Designing a nanobody against an HPr family phosphocarrier protein

The target was the HPr family phosphocarrier protein from Desulfogranum marinum: MSQVIASYNIGNSKGVHGRVATKLAEIALEFDVEVLIEHNGSQVSCDSILDVLSMALVHGSEVQVILSGEKARSALVEIGAVLTAENDP

The starting nanobody, numbered sequentially along its chain, was: DVQLVESGGGSVQAGGSLRLSCAASGKTSSIEVMGWFRQAPGKEREGVAAGVTEEGILYYADSVKGRFTVSLDNAENTVYLQMNSLKPEDTALYYCAASLKDYENDLLVENYDYWGQGTQVTVSS

All structures and binding effects described here are computed estimates that experiments would have to confirm.

Round 1. Carrying Y59W, the binder was predicted to attach to the target far less firmly than the starting design, which remained the incumbent. Tyr59, in the binder's CDR2, had rested against Val4 on a target strand and hydrogen-bonded to Arg73 on a target helix. Tryptophan is larger and lacks the hydroxyl, and the variant had no reliable binding pose. In these surroundings, either difference may have been hard to accommodate.

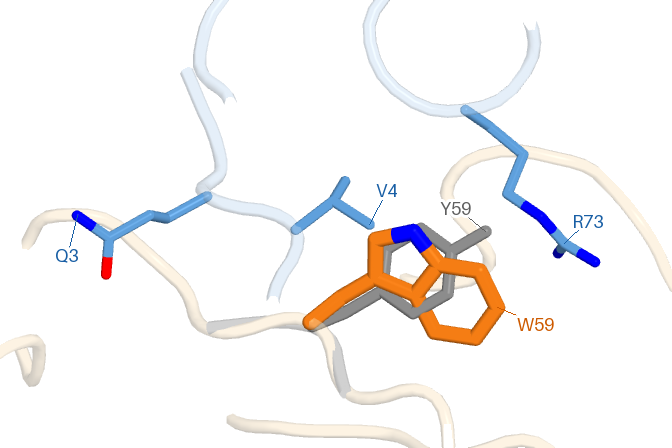
Y59W laid onto the earlier pose near Gln3, Val4 and Arg73, with the old side chain gray, the new one orange and target residues blue. Dashes in these pictures mark polar contacts in a single prediction; the discussion ignores those that don't recur across predictions.

Round 2. Once the binder acquired E54R/G56K, the modelled complex was about as stable as before, and the incumbent stayed. Neither glutamate nor arginine at CDR2 position 54 held a lasting contact. Gly56 had grazed the target's Ile5, and lysine only brushed Ile5 and Ala6. The added positive charges apparently found no partner.

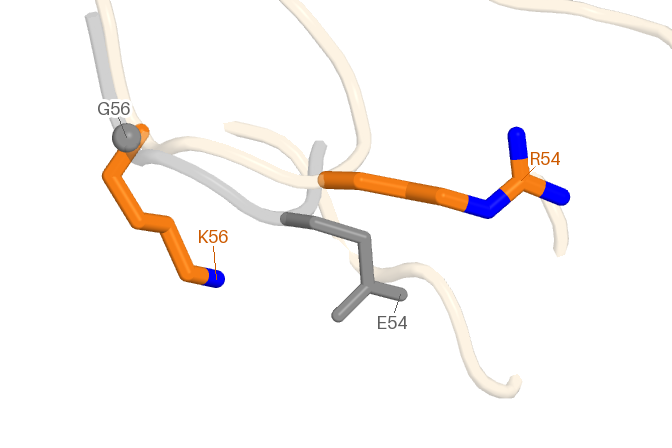
G56K and E54R, with no target residue close enough to be drawn.

Round 3. Variant L58F was predicted to be a severely compromised binder. Leu58, in CDR2, had formed a backbone-to-backbone hydrogen bond with the target's Ile5, the kind of link that pairs neighbouring strands. With phenylalanine, no convincing pose emerged. The backbone could in principle still make that bond, so the bulky ring may have disturbed the local shape that presented it.

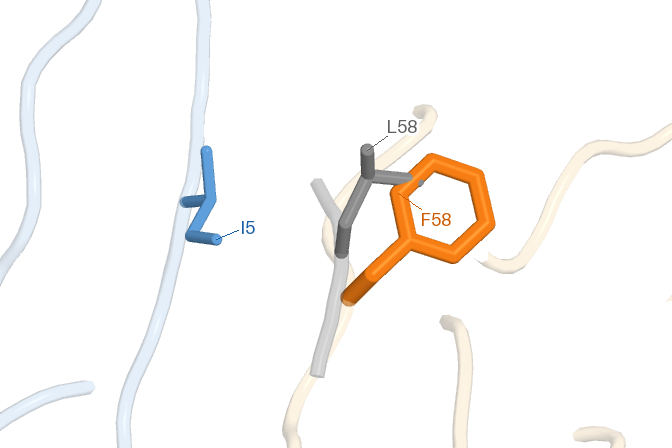
L58F beside the target's Ile5.

Round 4. With L107I, the binder was expected to hold the target far less firmly. Leu107, in CDR3, had only skimmed the target's Ser2, yet its isomer left the placement of the binder uncertain. So faint a contact does not explain the loss. Isoleucine branches closer to the backbone, which might have strained the loop.

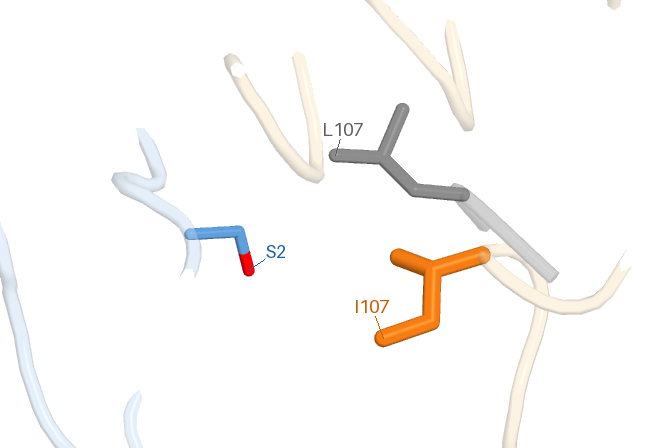
L107I laid onto the earlier pose near the target's Ser2.

Round 5. When the binder took on E104T, the computed complex became much less stable. Glu104, in CDR3, had lain against the target's Arg73 and hydrogen-bonded to Ser74. The threonine variant gave no dependable pose. Threonine can form hydrogen bonds too, but it is short and uncharged, and probably could not replace glutamate's reach toward the helix.

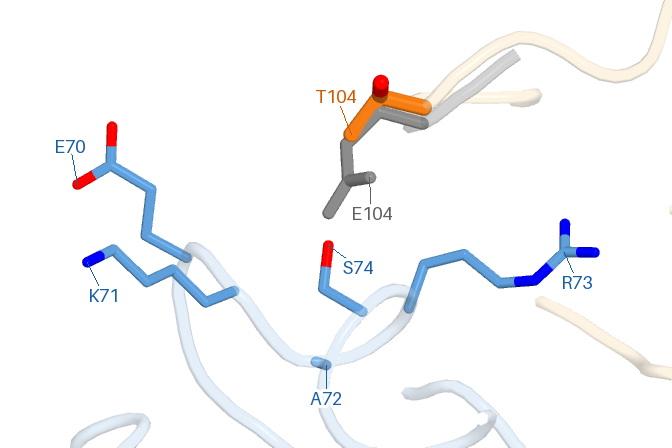
E104T laid onto the earlier pose beside target residues Glu70 through Ser74.

Round 6. Variant E54R/L108K behaved in the predictions as a binder roughly equivalent to the incumbent and was not kept. Neither position 54 nor CDR3 position 108 engaged the target consistently, before or after. As in round 2, changing charge away from the contacts made little difference.

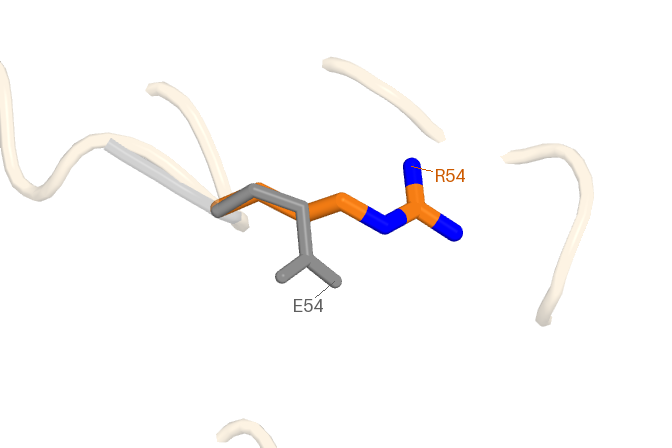
E54R, with no target residue near enough to appear.

Round 7. Carrying Y59R, the binder was predicted to attach much less firmly. Tyrosine's contacts with the target's Val4 and Arg73 gave way to an unresolved pose. Arginine offered no aromatic ring to lay against valine and would have put a positive charge near Arg73, both plausible reasons for the drop.

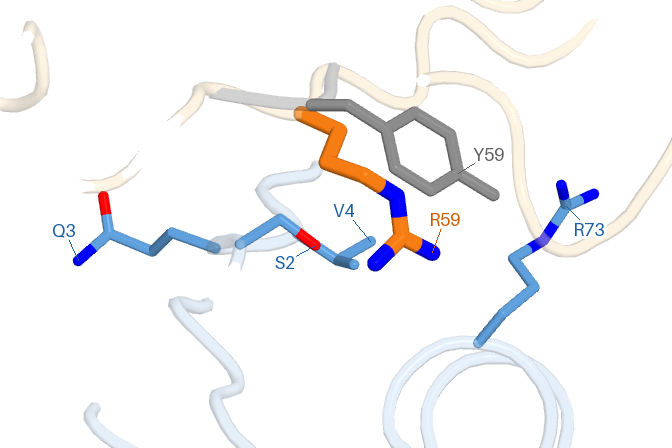
Y59R laid onto the earlier pose near the target's Ser2, Gln3, Val4 and Arg73.

Round 8. After the binder gained L107M, the modelled complex was more stable, and this variant became the incumbent. Where leucine had merely grazed the target's Ser2, methionine settled against it. An unbranched, flexible side chain seemed to reach this end of the strand better than either branched residue, leucine or isoleucine.

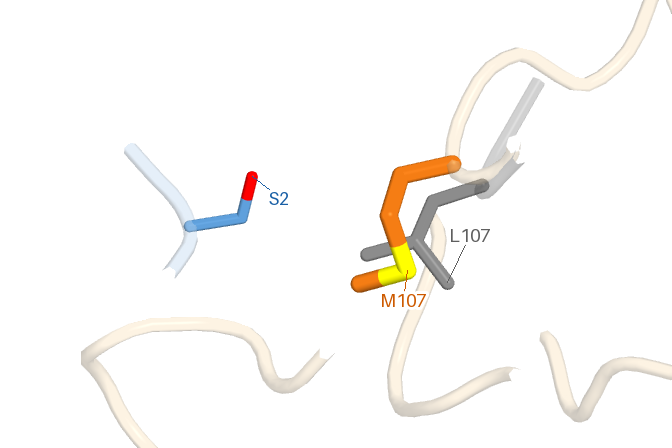
L107M beside the target's Ser2.

Round 9. Variant Y59W/Y103N was computed to be an improved binder and took over as the incumbent, with Met107 retained. Trp59 leaned on the target's Val4 and Arg73, replacing tyrosine's hydrogen bond to Arg73 with packing. In CDR3, Tyr103 had made a backbone hydrogen bond to Arg73, whereas Asn103 hardly reached it. The binder's Asp106 also lost its salt bridge to Arg73, so the gain came despite the loss of polar links. Y59W had fared very badly in round 1, which suggests that its effect depended on Asn103, Met107 or both. Neither new mutation could be credited alone.

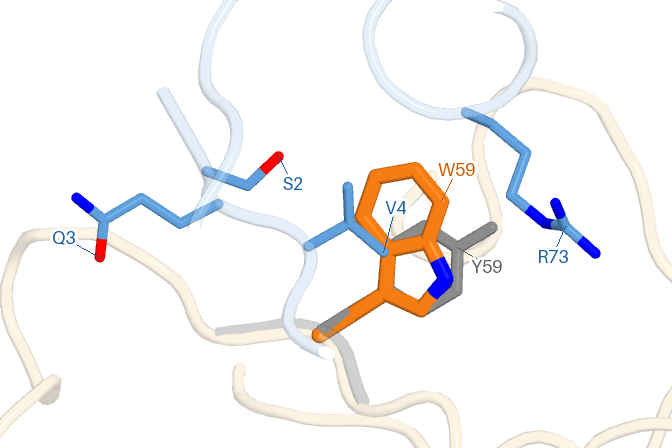
Y59W with the target's Ser2, Gln3, Val4 and Arg73.

Round 10. With N103W, the binder was expected to grip far less firmly than the new incumbent. Asparagine and tryptophan both made only glancing contact with the target's Arg73, so the contacts did not explain the result. A large ring here may have crowded CDR3 or its neighbours now that position 59 was also tryptophan.

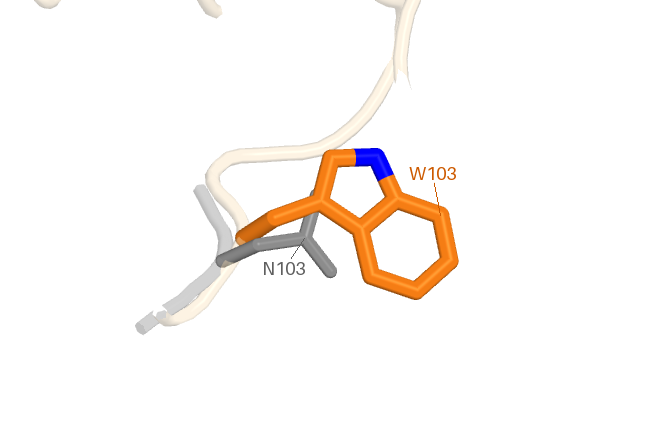
N103W, with no target residue within drawing range.

Round 11. Once the binder acquired E54R/N103Y, the predicted complex was far less stable. Position 54 again stayed clear of the target, and the restored Tyr103 only brushed Arg73, without its former hydrogen bond. The binder's Glu104 also stopped resting against Arg73. Since E54R had appeared in neutral pairs and tryptophan at 103 had been costly by itself, tyrosine was the likelier cause, though it was not isolated here.

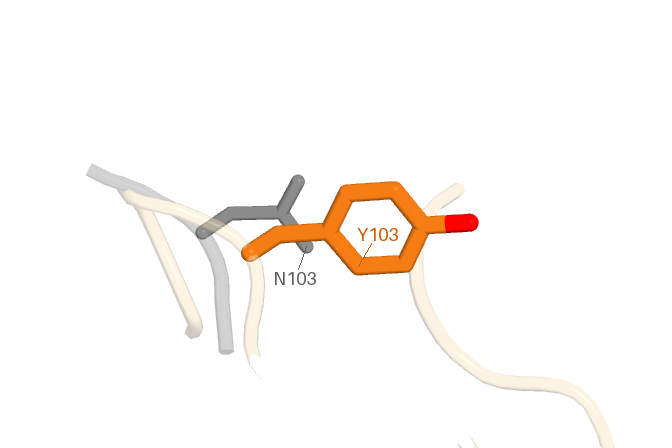
N103Y, with no target residue close enough to be shown.

Round 12. Variant E55K/I57E was modelled as a badly compromised binder. In CDR2, Glu55 had formed a salt bridge with the target's Arg73, and Ile57 had nestled against Leu76 on the helix. No trustworthy pose remained. Lysine could have repelled Arg73, and glutamate would have brought charge to a hydrophobic contact, but their separate effects could not be told apart.

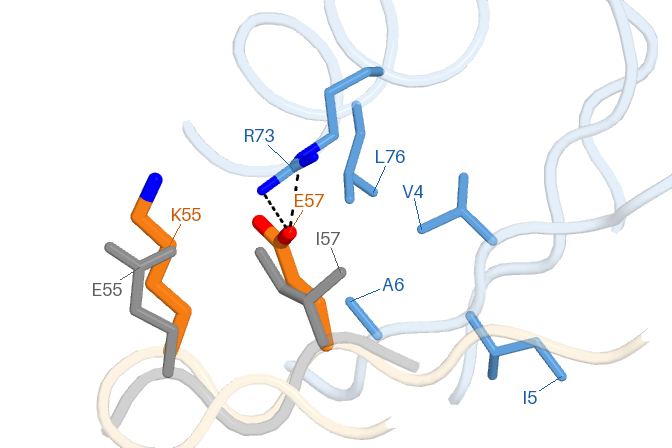
I57E and E55K near the target's Val4, Ile5, Ala6, Arg73 and Leu76.

Round 13. Carrying I57N, the binder was predicted to attach far less firmly, again without a well-defined pose. This round isolated position 57. Asparagine is close to isoleucine in size but polar, so the contact with the target's Leu76 appeared to need a nonpolar partner.

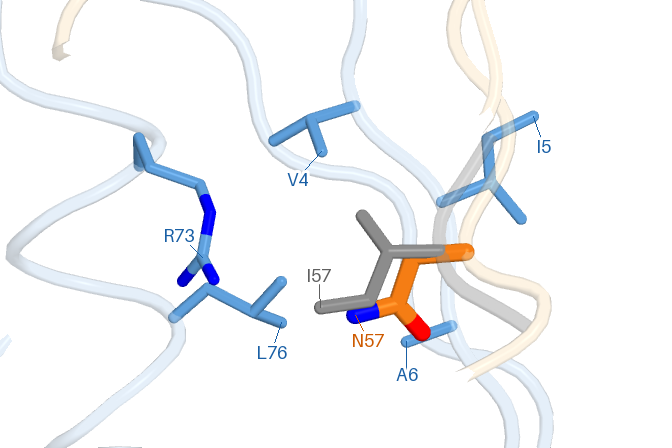
I57N laid onto the earlier pose near the target's Val4, Ile5, Ala6, Arg73 and Leu76.

Round 14. When the binder reverted through M107L, the computed complex was less stable. Methionine's close fit against the target's Ser2 faded to a light touch, and the binder's Glu104 lost its packing against Arg73. This mirrored round 8 and suggested that Met107 also helped to seat the rest of CDR3.

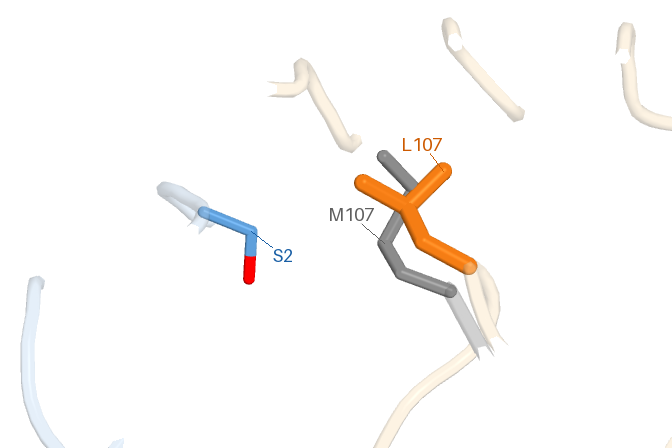
M107L near the target's Ser2.

Round 15. Variant I57V was predicted to bind about as well as the incumbent, which kept its place. Valine preserved isoleucine's contact with the target's Leu76 and also lay against Arg73. Set beside asparagine, it implied that hydrophobic character mattered more here than a small difference in size.

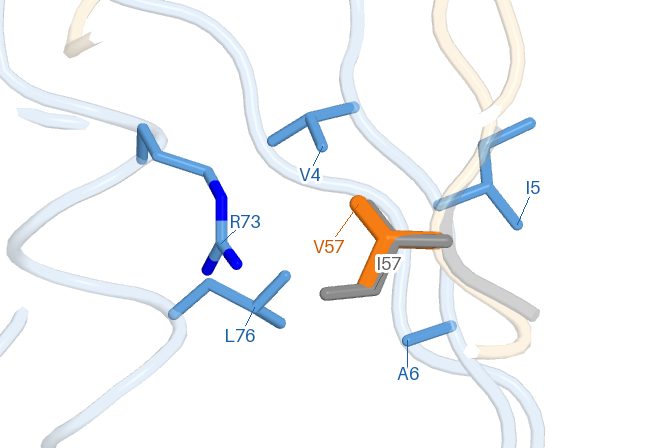
I57V with the target's Val4, Ile5, Ala6, Arg73 and Leu76.

Round 16. With D106N, the binder was expected to attach more firmly, and this variant became the incumbent. Asp106, in CDR3, had been without its salt bridge since round 9, and asparagine made no persistent target contact either. The change showed up at the binder's Glu104, which gained packing against the target's Lys71 and a hydrogen bond to the backbone of Arg73. Removing an unpaired negative charge may have let the nearby glutamate settle more closely.

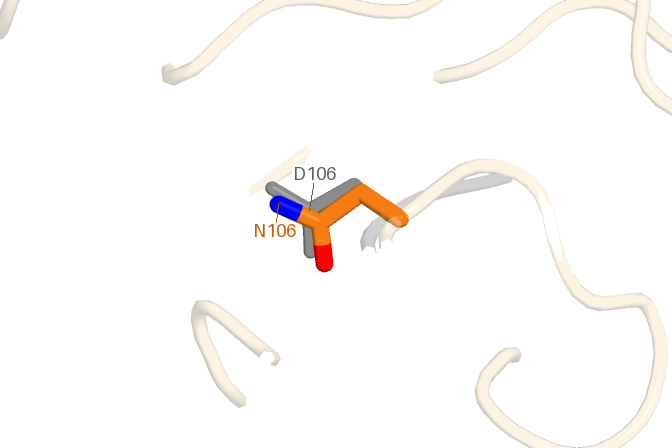
D106N, with no target residue near enough to be drawn.

Round 17. Once the binder acquired L58P, the modelled complex was much less stable and had no credible pose. Leu58 had been hydrogen-bonded through its backbone to the target's Ile5. Proline lacks an amide hydrogen and restricts the backbone, so it probably disrupted that pairing. Like phenylalanine, it suggested that a backbone contact can still depend on the side chain.

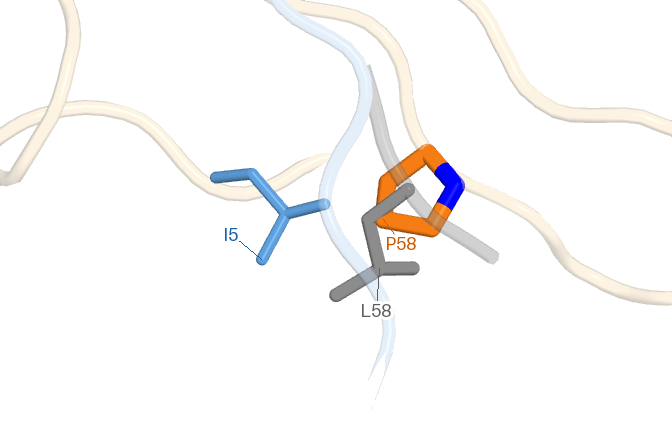
L58P next to the target's Ile5.

The best design overall came from round 16 and carried Y59W/Y103N/D106N/L107M. It was predicted to bind far better than the start, with a confidently modelled interface.

Its sequence was: DVQLVESGGGSVQAGGSLRLSCAASGKTSSIEVMGWFRQAPGKEREGVAAGVTEEGILWYADSVKGRFTVSLDNAENTVYLQMNSLKPEDTALYYCAASLKDNENNMLVENYDYWGQGTQVTVSS

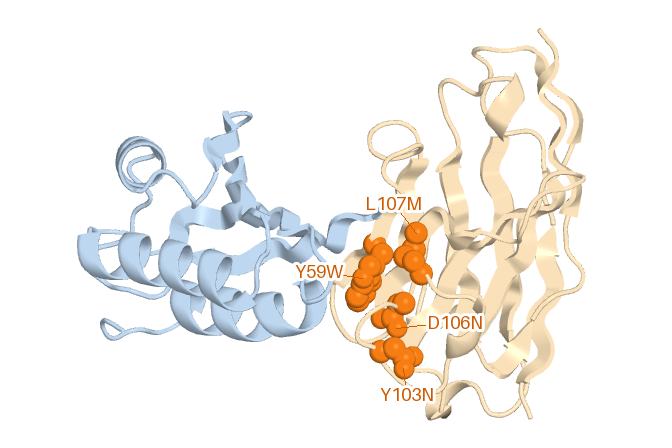
The whole final complex, with the target pale blue, the binder pale orange and the side chains that differ from the start as orange spheres.

The predictions favored a binder that paired with the target's N-terminal strand while gripping the helix around Arg73. Along the strand, the binder's Leu58, Tyr60 and Asp62 made backbone hydrogen bonds to Ile5, Gln3 and Met1, respectively, and its Lys65 lay against Gln3 and Ile5. Those last three binder positions, all in the framework, were never varied. The preferred side chains were leucine at 58, isoleucine or valine at 57 against Leu76, and flexible methionine at 107 against Ser2. Position 59 favored an aromatic ring against Val4 and Arg73, with tryptophan succeeding only alongside Asn103 and Met107.

At the helix, the models favored acidic residues with direct partners: the binder's Asp102, also never varied, in a salt bridge with Arg73, and its long Glu104 against Lys71, Arg73 and Ser74. Neutral asparagine suited nearby positions 103 and 106, while the paired mutations at 54, 56 and 108 changed little. The predictions argued against polar residues at 57, phenylalanine or proline at 58, arginine at 59, threonine at 104, branched residues at 107, and large rings at 103 once Trp59 was present.